A nanobody against a bacterial DUF1653 protein

The target is a bacterial DUF1653 domain-containing protein: MTETEARALATHRHYKGGLYRVIGVARHSETEEAMIVYEHLWPHERGLWVRPAAMFNETLADGTPRFAPLDIPL

The starting nanobody, numbered sequentially along its chain, is: QVQLVESGGGLVQAGGSLRLSCTASGRTSSIDDMAWFRQAPGKEREFLATVNWRGGSTYYMDSVKGRFTISRDKGKNTVYLQMDSLKPEDTAVYYCTASKHHDDDRIYWGQGTQVTVSS

A model of the two together, with the target as the first chain:
Amino acid sequence: MTETEARALATHRHYKGGLYRVIGVARHSETEEAMIVYEHLWPHERGLWVRPAAMFNETLADGTPRFAPLDIPL
Amino acid sequence: QVQLVESGGGLVQAGGSLRLSCTASGRTSSIDDMAWFRQAPGKEREFLATVNWRGGSTYYMDSVKGRFTISRDKGKNTVYLQMDSLKPEDTAVYYCTASKHHDDDRIYWGQGTQVTVSS
Repeated sequence: MTETEARALATHRHYKGGLYRVIGVARHSETEEAMIVYEHLWPHERGLWVRPAAMFNETLADGTPRFAPLDIPL
Repeated sequence: QVQLVESGGGLVQAGGSLRLSCTASGRTSSIDDMAWFRQAPGKEREFLATVNWRGGSTYYMDSVKGRFTISRDKGKNTVYLQMDSLKPEDTAVYYCTASKHHDDDRIYWGQGTQVTVSS
């Protein structure tokens, strides 16, 4: 899919510039840890991924979000 | 697995330019993106720019956007960082990285190349 098509679907941008769509939140069946279910849209092949919510929502050392919500100003 | 060798670092005056190169060898068929990071003394490692290996799309941090250009030559398994309008603040060790997936934190690192920008 093109970047323009992906931006129309995306909910987040990864700090390396990739576009992603959060599908929902699940719980890990063994640990009950909250898991973000998300789709990689662009610039590579689409794929479905899972990551602990704490890790998905973290900020990098310079204050940059690992996954920035796209509807936040600036 | 994958070995990365950087070159092109050195001493340059403020306002000058350098071109860094990073050549990948080994099991390179699974590389999804290559990127540049830097680390100045006493500071944490900073992501600068990435290029998607197959499609060639690029992304830049605002601190280097417009001054640095990342590119790749798939035939040579090489990524480049053209650095223009260099500032003393750009002084750092520059690291090349390669990843299997765009959001993968398990990435291969080169040994780094020193860039020193004097006023």

Every structure and outcome described here is a computed prediction rather than a measurement.

The first round gives the nanobody tryptophan in place of Tyr59 in CDR2, with leucine in place of Asp104 and glutamate in place of Asp105 in CDR3. Tyr59 rests against the target's Arg13, Lys16 and Gly17, Asp104 grazes Lys16, and Asp105 forms salt bridges with Arg51 and Arg66. Predicted binding is much weaker, and no reliable complex emerges to show which mutation is responsible.

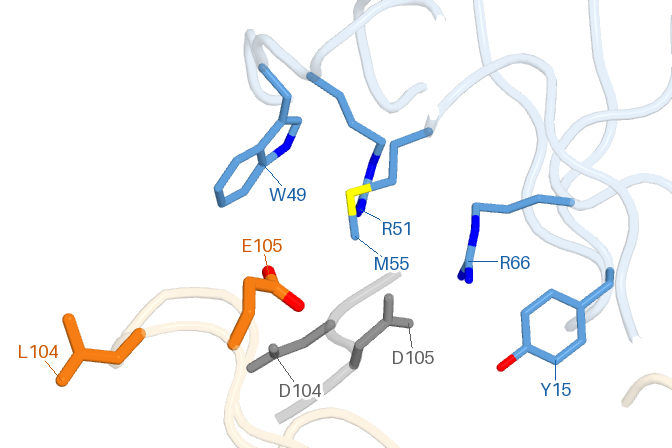
Leu104 and Glu105, overlaid on the earlier pose near the target's Arg51 and Arg66, with old side chains gray, new ones orange and target residues blue. Only one of the repeated predictions is pictured each time, with dashes for its possible hydrogen bonds; the text counts only contacts that most of the models share.

The next round puts isoleucine in place of His101, a CDR3 residue lying against the target's Trp49. The variant is predicted to bind much more weakly and has no dependable pose. A flat ring may suit the tryptophan better than a branched aliphatic group does.

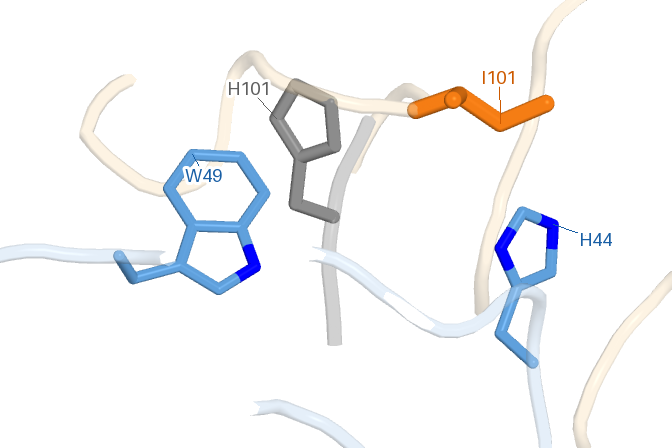
Isoleucine in place of His101, overlaid on the earlier pose near the target's His44 and Trp49.

Glycine in place of Asp32, in CDR1, comes with leucine in place of Tyr59. Asp32 touches and hydrogen-bonds to the target's His44, while Tyr59 covers Arg13, Lys16 and Gly17. Predicted binding is weaker, with the nanobody's placement uncertain. Losing either the polar contact or the broad ring could account for this.

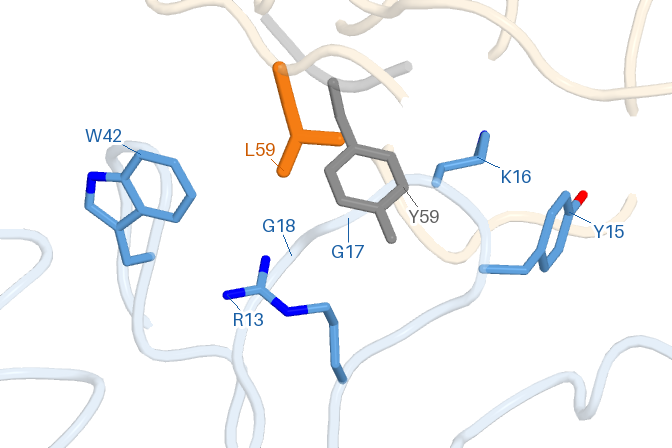
Leucine in place of Tyr59, beside the target's Arg13, Lys16 and Gly17.

Round four tries phenylalanine in place of Asn52, which sits in CDR2 against the target's Pro43. The nanobody is predicted to bind much more tightly, and this variant becomes the working design. Phe52 keeps the proline contact and also reaches the target's Lys16 and His44, while the nanobody's Asp33 now leans on Lys16. Aromatic rings pack well against proline and the hydrocarbon stem of lysine, so the ring probably fills space that the small amide leaves open.

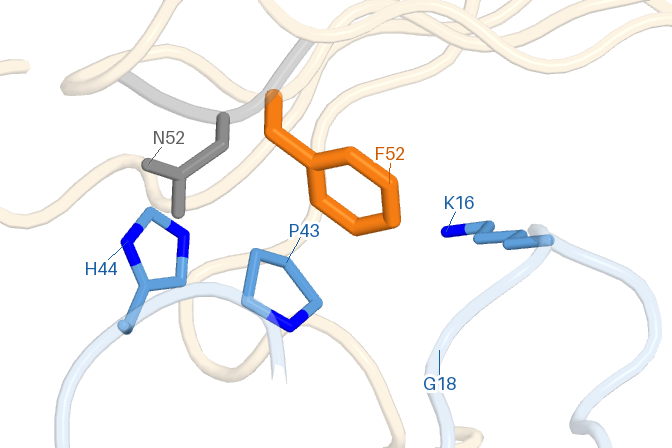
Phenylalanine in place of Asn52, among the target's Lys16, Pro43 and His44.

The following round combines alanine in place of Asp32, asparagine in place of Phe52 and glutamine in place of CDR3's Ile107. Phe52 spans the target's Lys16, Pro43 and His44, whereas Asp32 now only brushes His44 and Ile107 only brushes Tyr15 and Lys16. Predicted binding is much weaker, and the pose is unresolved. Undoing the previous round's gain is a likely cause, though the other mutations may contribute.

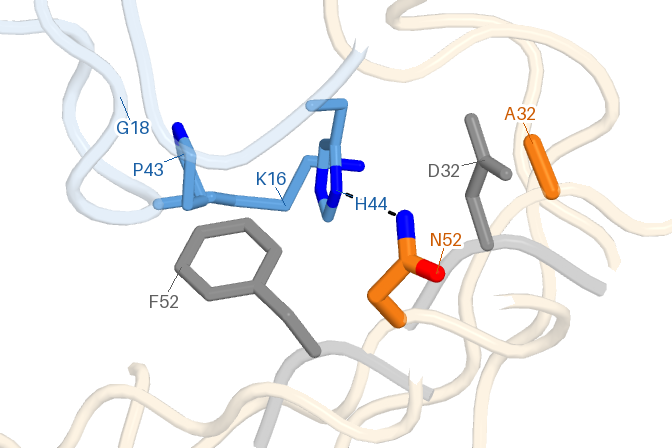
Asparagine in place of Phe52 and alanine in place of Asp32, near the target's Pro43 and His44.

Round six introduces lysine in place of Arg54, in CDR2, and glycine in place of Asp105. Arg54 lies against the target's His44 and hydrogen-bonds to it; Asp105 has no lasting contact in this working design. The pair is predicted to bind much more weakly, without a trustworthy pose. Lysine keeps the charge but lacks arginine's flat guanidinium group, and glycine may loosen CDR3, so either could matter.

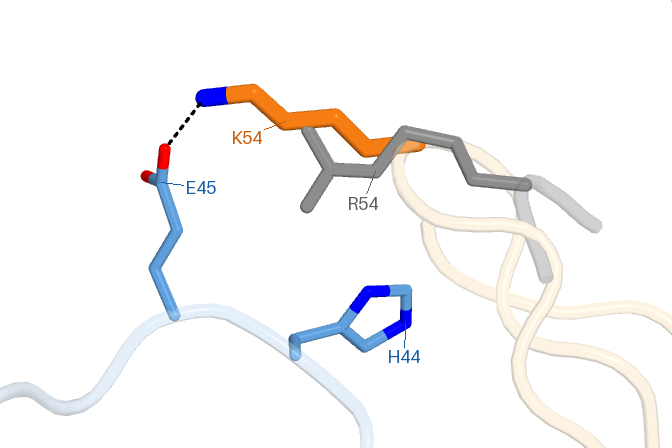
Lysine in place of Arg54, near the target's His44 and Glu45.

Next comes valine in place of Asp32, which makes only glancing contact with the target's His44. Predicted binding is weaker. Val32 does settle against His44, and the nanobody's Asp104 gains a hydrogen bond to the target's His14, but Arg54 stops packing against His44. The new contact may come at the expense of a more useful one.

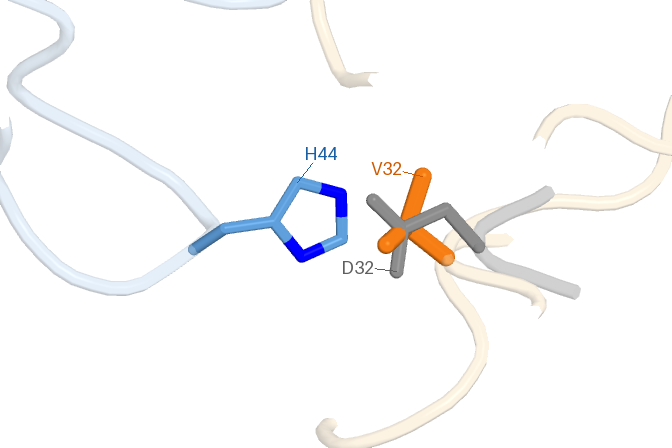
Valine in place of Asp32, beside the target's His44.

Round eight brings arginine in place of Asp32, leucine in place of Phe52 and glycine in place of His101. The original residues respectively skim the target's His44, cover Lys16, Pro43 and His44, and lean on Trp49. This variant is predicted to bind much more weakly and finds no convincing pose. Removing the rings at 52 and 101 is a plausible cause, although the arginine cannot be excluded.

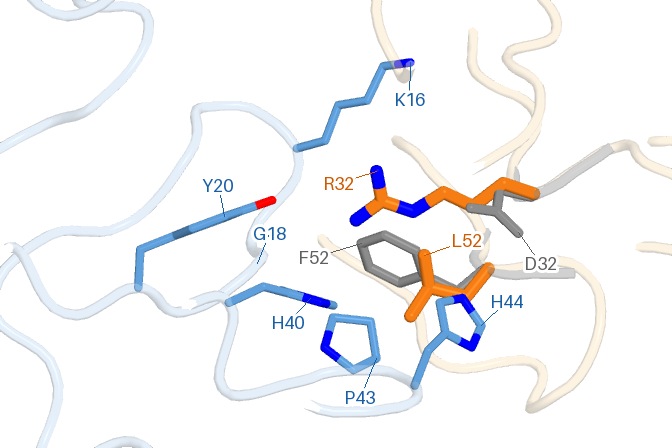
Leu52 and Arg32, overlaid on the earlier pose near the target's Lys16, Pro43 and His44.

Asparagine in place of Phe52 is then joined by tyrosine in place of His102 and glycine in place of Asp104. Phe52 covers the target's Lys16, Pro43 and His44. His102, in CDR3, hydrogen-bonds to His40 and rests on it, Pro43 and His44, while Asp104 has no regular partner. Predicted binding is weaker. Tyr102 spreads widely and hydrogen-bonds to the backbone of the target's Lys16 and Gly18, but Asn52 retains only Pro43, and Arg54 no longer packs against His44. These losses may outweigh whatever the tyrosine offers.

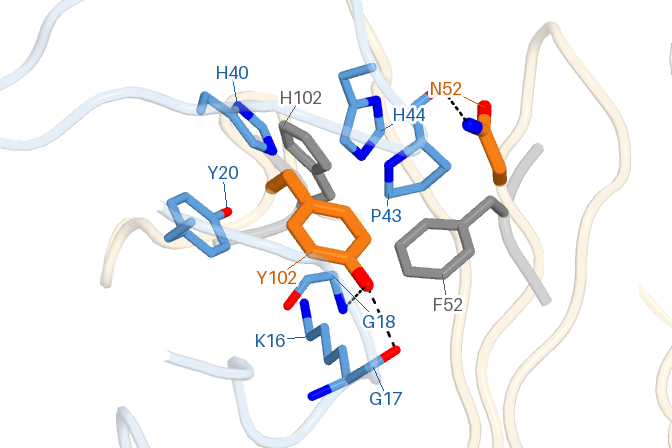
Tyrosine in place of His102 and asparagine in place of Phe52, near the target's Lys16, Gly18, Pro43 and His44.

Round ten has valine in place of Asp32, isoleucine in place of Ser57 and proline in place of His102. Asp32 grazes the target's His44, Ser57 in CDR2 touches Trp42, and His102 meets His40, Pro43 and His44. The combination is predicted to bind more tightly and becomes the working design. Val32 lies against His44, Ile57 offers Trp42 a larger nonpolar surface, and Pro102 contacts His40, His44 and Trp49. The backbones of Pro102 and Asp103 hydrogen-bond to the target's Tyr20. Since valine alone was unfavorable, the gain probably involves isoleucine, proline or their interplay with it.

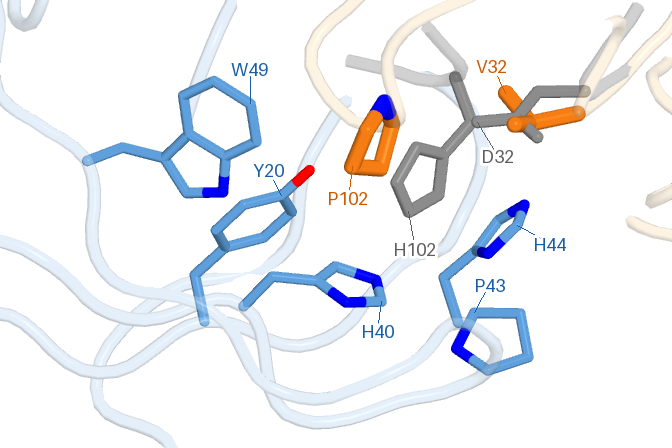
Proline in place of His102 and valine in place of Asp32, near the target's Tyr20, His40, His44 and Trp49.

The next mutations are leucine in place of Phe52, tyrosine in place of Arg54 and proline in place of Asp103. Here Phe52 contacts the target's Lys16 and Pro43, and Arg54 just reaches Glu45. Asp103, in CDR3, forms a salt bridge with Arg51, a hydrogen bond to Tyr38 and backbone hydrogen bonds to His14, Tyr20 and Arg51, and it touches Phe67. Predicted binding is much weaker, with no settled pose. Proline has neither a carboxylate nor a backbone NH, making it the leading suspect of the three.

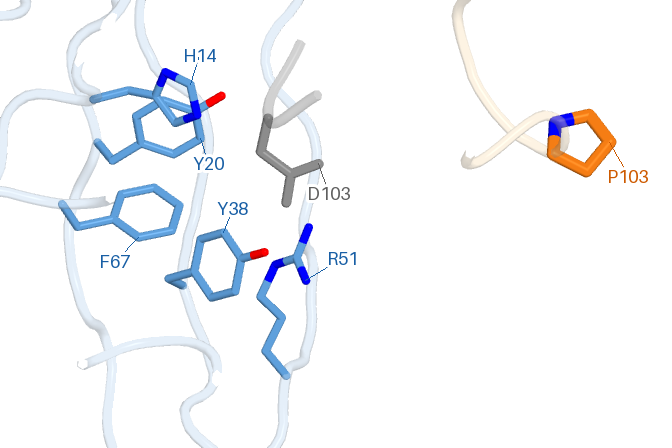
Proline in place of Asp103, overlaid on the earlier pose among the target's Tyr20, Tyr38, Arg51 and Phe67.

Round twelve places arginine in place of Thr50 and tryptophan in place of Tyr59, both in CDR2. Thr50 touches the target's Lys16, and Tyr59 covers Arg13, Lys16 and Gly17. The variant is predicted to bind more weakly. Trp59 keeps the same partners and Arg50 adds a hydrogen bond to the Lys16 backbone, so the contacts do not explain the decline. Crowding, or positive charge beside the lysine, may play a part.

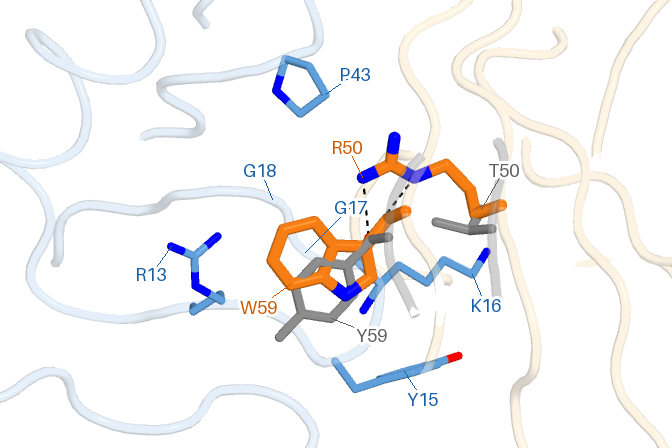
Tryptophan in place of Tyr59 and arginine in place of Thr50, near the target's Arg13, Lys16 and Gly17.

Serine in place of Tyr59 is next paired with tyrosine in place of His101, changing the residues that lie on the target's Arg13, Lys16 and Gly17 and on its Trp49. Weaker binding is predicted. Tyr101 still meets Trp49, while Ser59 trades the ring's broad packing for a hydrogen bond to the Lys16 backbone. That lost surface is the likelier explanation, though the two mutations are not separated.

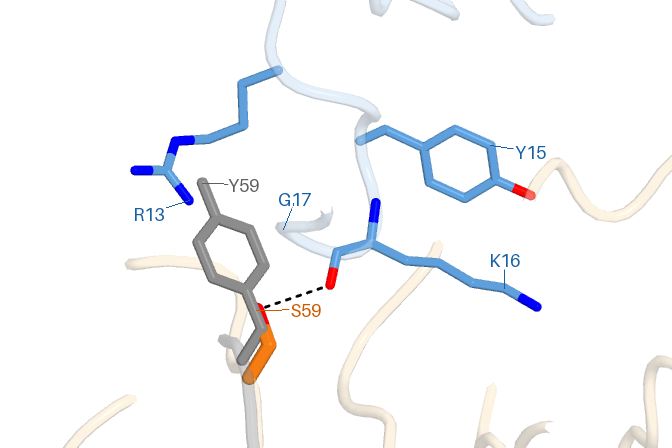
Serine in place of Tyr59, beside the target's Arg13, Lys16 and Gly17.

Round fourteen tests tyrosine in place of Thr50, which touches the target's Lys16, and asparagine in place of Asp103, the partner of Arg51, Tyr38 and their neighbors. Predicted binding is much weaker. Asn103 still hydrogen-bonds to Tyr38 and Arg51, but the salt bridge is gone, as are the backbone bonds to His14 and Tyr20. Tyr50 contacts Lys16, while the nanobody's Asp33 ceases to pack there. Position 103 probably needs its charge, and extra bulk at 50 may add to the cost.

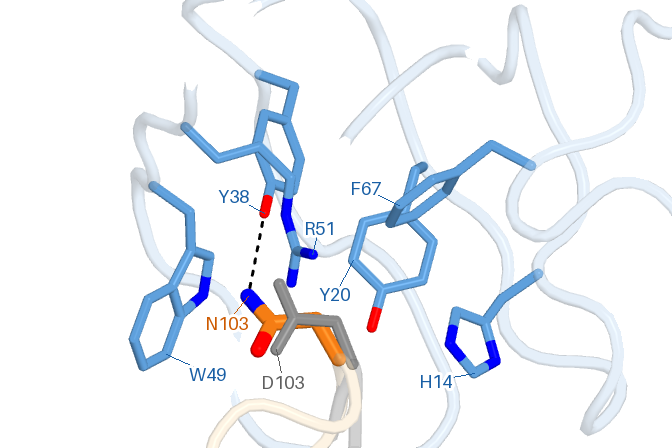
Asparagine in place of Asp103, among the target's Tyr20, Tyr38, Trp49 and Arg51.

The following round uses serine in place of Gly55, a CDR2 residue with no persistent contact, and tyrosine in place of Pro102. The proline touches the target's His40, His44 and Trp49, and its backbone hydrogen-bonds to Tyr20. The nanobody is predicted to bind more tightly, and both mutations enter the working design. Ser55 and Tyr102 each touch His44 and hydrogen-bond to it, and Tyr102 preserves the contacts with His40 and Tyr20. Arg54 returns to His44 as Val32 leaves it. Hydroxyl groups suit an imidazole, which can donate or accept hydrogen bonds, so both mutations may help.

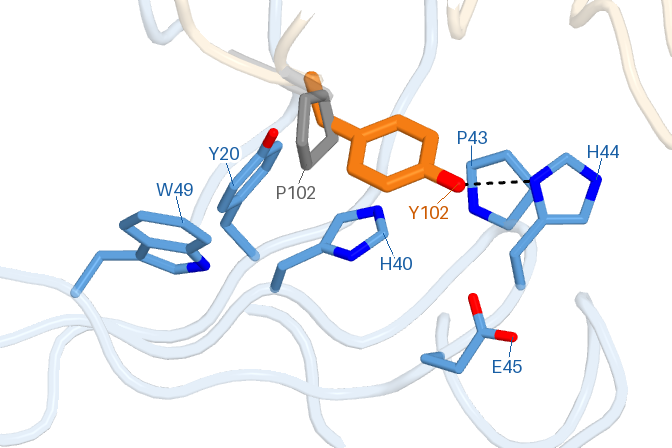
Tyrosine in place of Pro102, near the target's Tyr20, His40 and His44.

Round sixteen has arginine in place of Phe52, which now rests on the target's Pro43, and phenylalanine in place of Tyr102, which engages Tyr20, His40 and His44. Predicted binding is much weaker. Arg52 still touches Pro43 and Phe102 still touches both histidines, but the hydrogen bonds from position 102 vanish, and Arg54 and Ser55 lose their hold on His44. The missing hydroxyl, a new positive charge near the target's Lys16, or both may unsettle this region.

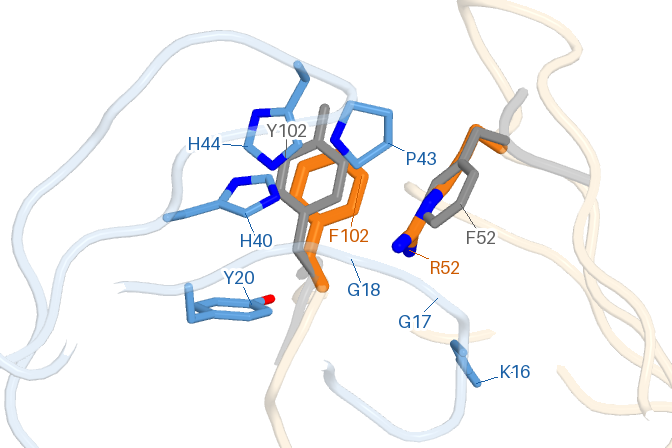
Phenylalanine in place of Tyr102 and arginine in place of Phe52, near the target's His40, Pro43 and His44.

Arginine in place of Ser55 then accompanies asparagine in place of Ile57 and phenylalanine in place of Ile107. Ser55 hydrogen-bonds to the target's His44, Ile57 lies on Trp42, and Ile107 skims Tyr15. The variant is predicted to bind much more weakly. Arg55 only brushes Pro43, Asn57 presents a polar group to Trp42, and Arg54 loses both His44 and its salt bridge with the target's Glu45. Phe107 reaches Lys16, which apparently cannot offset the disruption of CDR2.

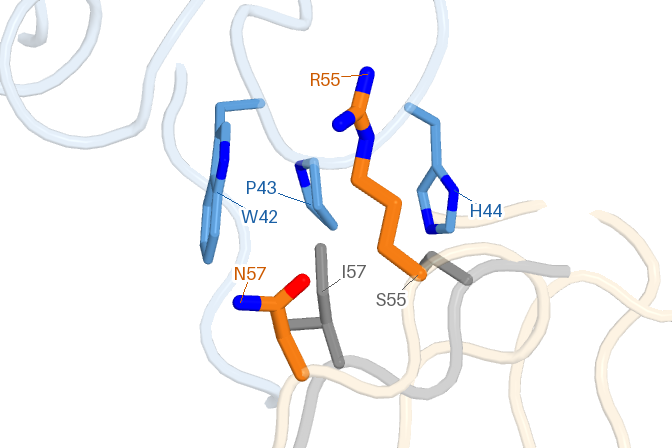
Arginine in place of Ser55 and asparagine in place of Ile57, near the target's Trp42, Pro43 and His44.

Round eighteen alters CDR3 with arginine in place of Lys100, proline in place of Tyr102 and proline in place of Asp103. Lys100 has no stable contact, Tyr102 meets the target's Tyr20, His40 and His44, and Asp103 meets Tyr38, Arg51 and Phe67. Predicted binding is much weaker, and no credible complex forms. Proline was accommodated at 102 earlier, so suspicion falls on the loss of Asp103 or the stiffness of consecutive prolines.

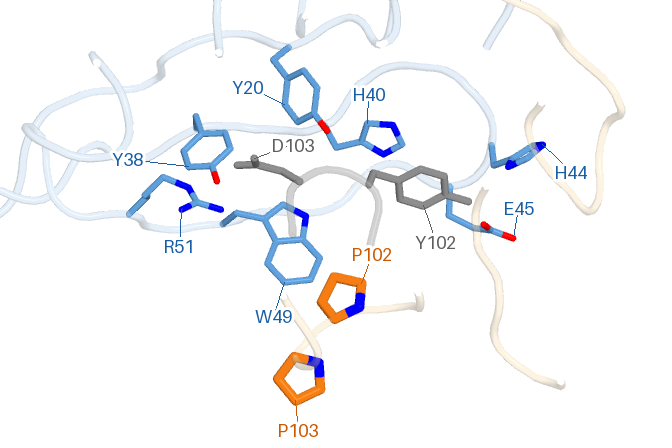
Prolines in place of Tyr102 and Asp103, overlaid on the earlier pose near the target's Tyr38, His44 and Arg51.

Round nineteen pairs lysine in place of Arg54 with valine in place of Tyr59. Arg54 lies against the target's His44 and forms a salt bridge with Glu45, while Tyr59 covers Arg13, Lys16 and Gly17. The pair is predicted to bind much more weakly. Lys54 finds no lasting partner, Val59 falls short of Arg13, and Ser55 lets go of His44. Charge alone seems insufficient at 54, although the smaller residue at 59 may share the responsibility.

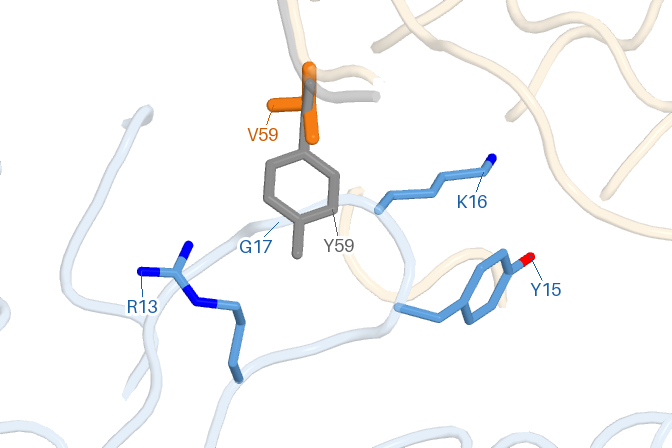
Valine in place of Tyr59, beside the target's Arg13, Lys16 and Gly17.

The best design overall is the one from round fifteen, which carries Val32, Phe52, Ser55, Ile57 and Tyr102. It has a confidently modelled interface and is predicted to bind much more tightly than the starting nanobody.

Its sequence is: QVQLVESGGGLVQAGGSLRLSCTASGRTSSIVDMAWFRQAPGKEREFLATVFWRSGITYYMDSVKGRFTISRDKGKNTVYLQMDSLKPEDTAVYYCTASKHYDDDRIYWGQGTQVTVSS

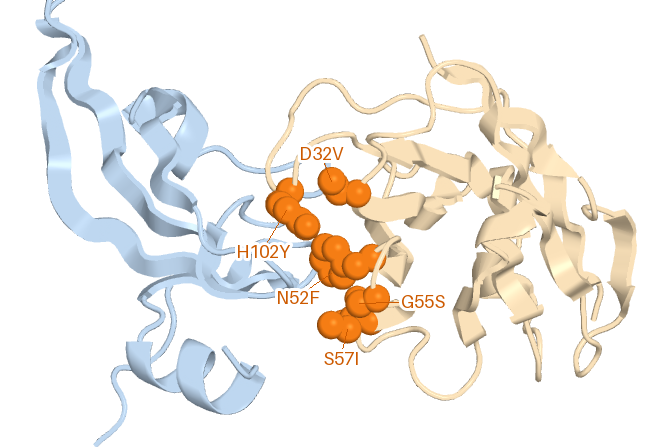
The final complex, with the target pale blue, the nanobody pale orange and side chains that differ from the start as orange spheres.

The predictions favor a binder that encloses the target's loop from Trp42 to Glu45. The clearest gain comes from phenylalanine at 52, against Pro43. Supported only in combination are a nonpolar isoleucine at 57 against Trp42, hydroxyl-bearing serine at 55 and tyrosine at 102 for His44, and arginine at 54 for His44 and Glu45. Val32 is carried along without evidence of a benefit of its own.

Elsewhere, the predictions favor keeping acidic side chains opposite the target's basic ones: Asp103 at Arg51 and Tyr38, Asp105 at Arg51 and Arg66, and Asp33 at Lys16. They also favor Tyr59 across Arg13, Lys16 and Gly17, a small Thr50 beside Lys16, and histidine at 101, while the framework's Phe37 and Phe47 rest on the target's Tyr15. Predicted binding is weaker in variants that remove the charge at 103, give up the ring at 52, replace Tyr59, enlarge position 50, shorten Arg54 to lysine or put isoleucine at 101. Most of these mutations were tried alongside others, so they are best read as cautions rather than separate rules.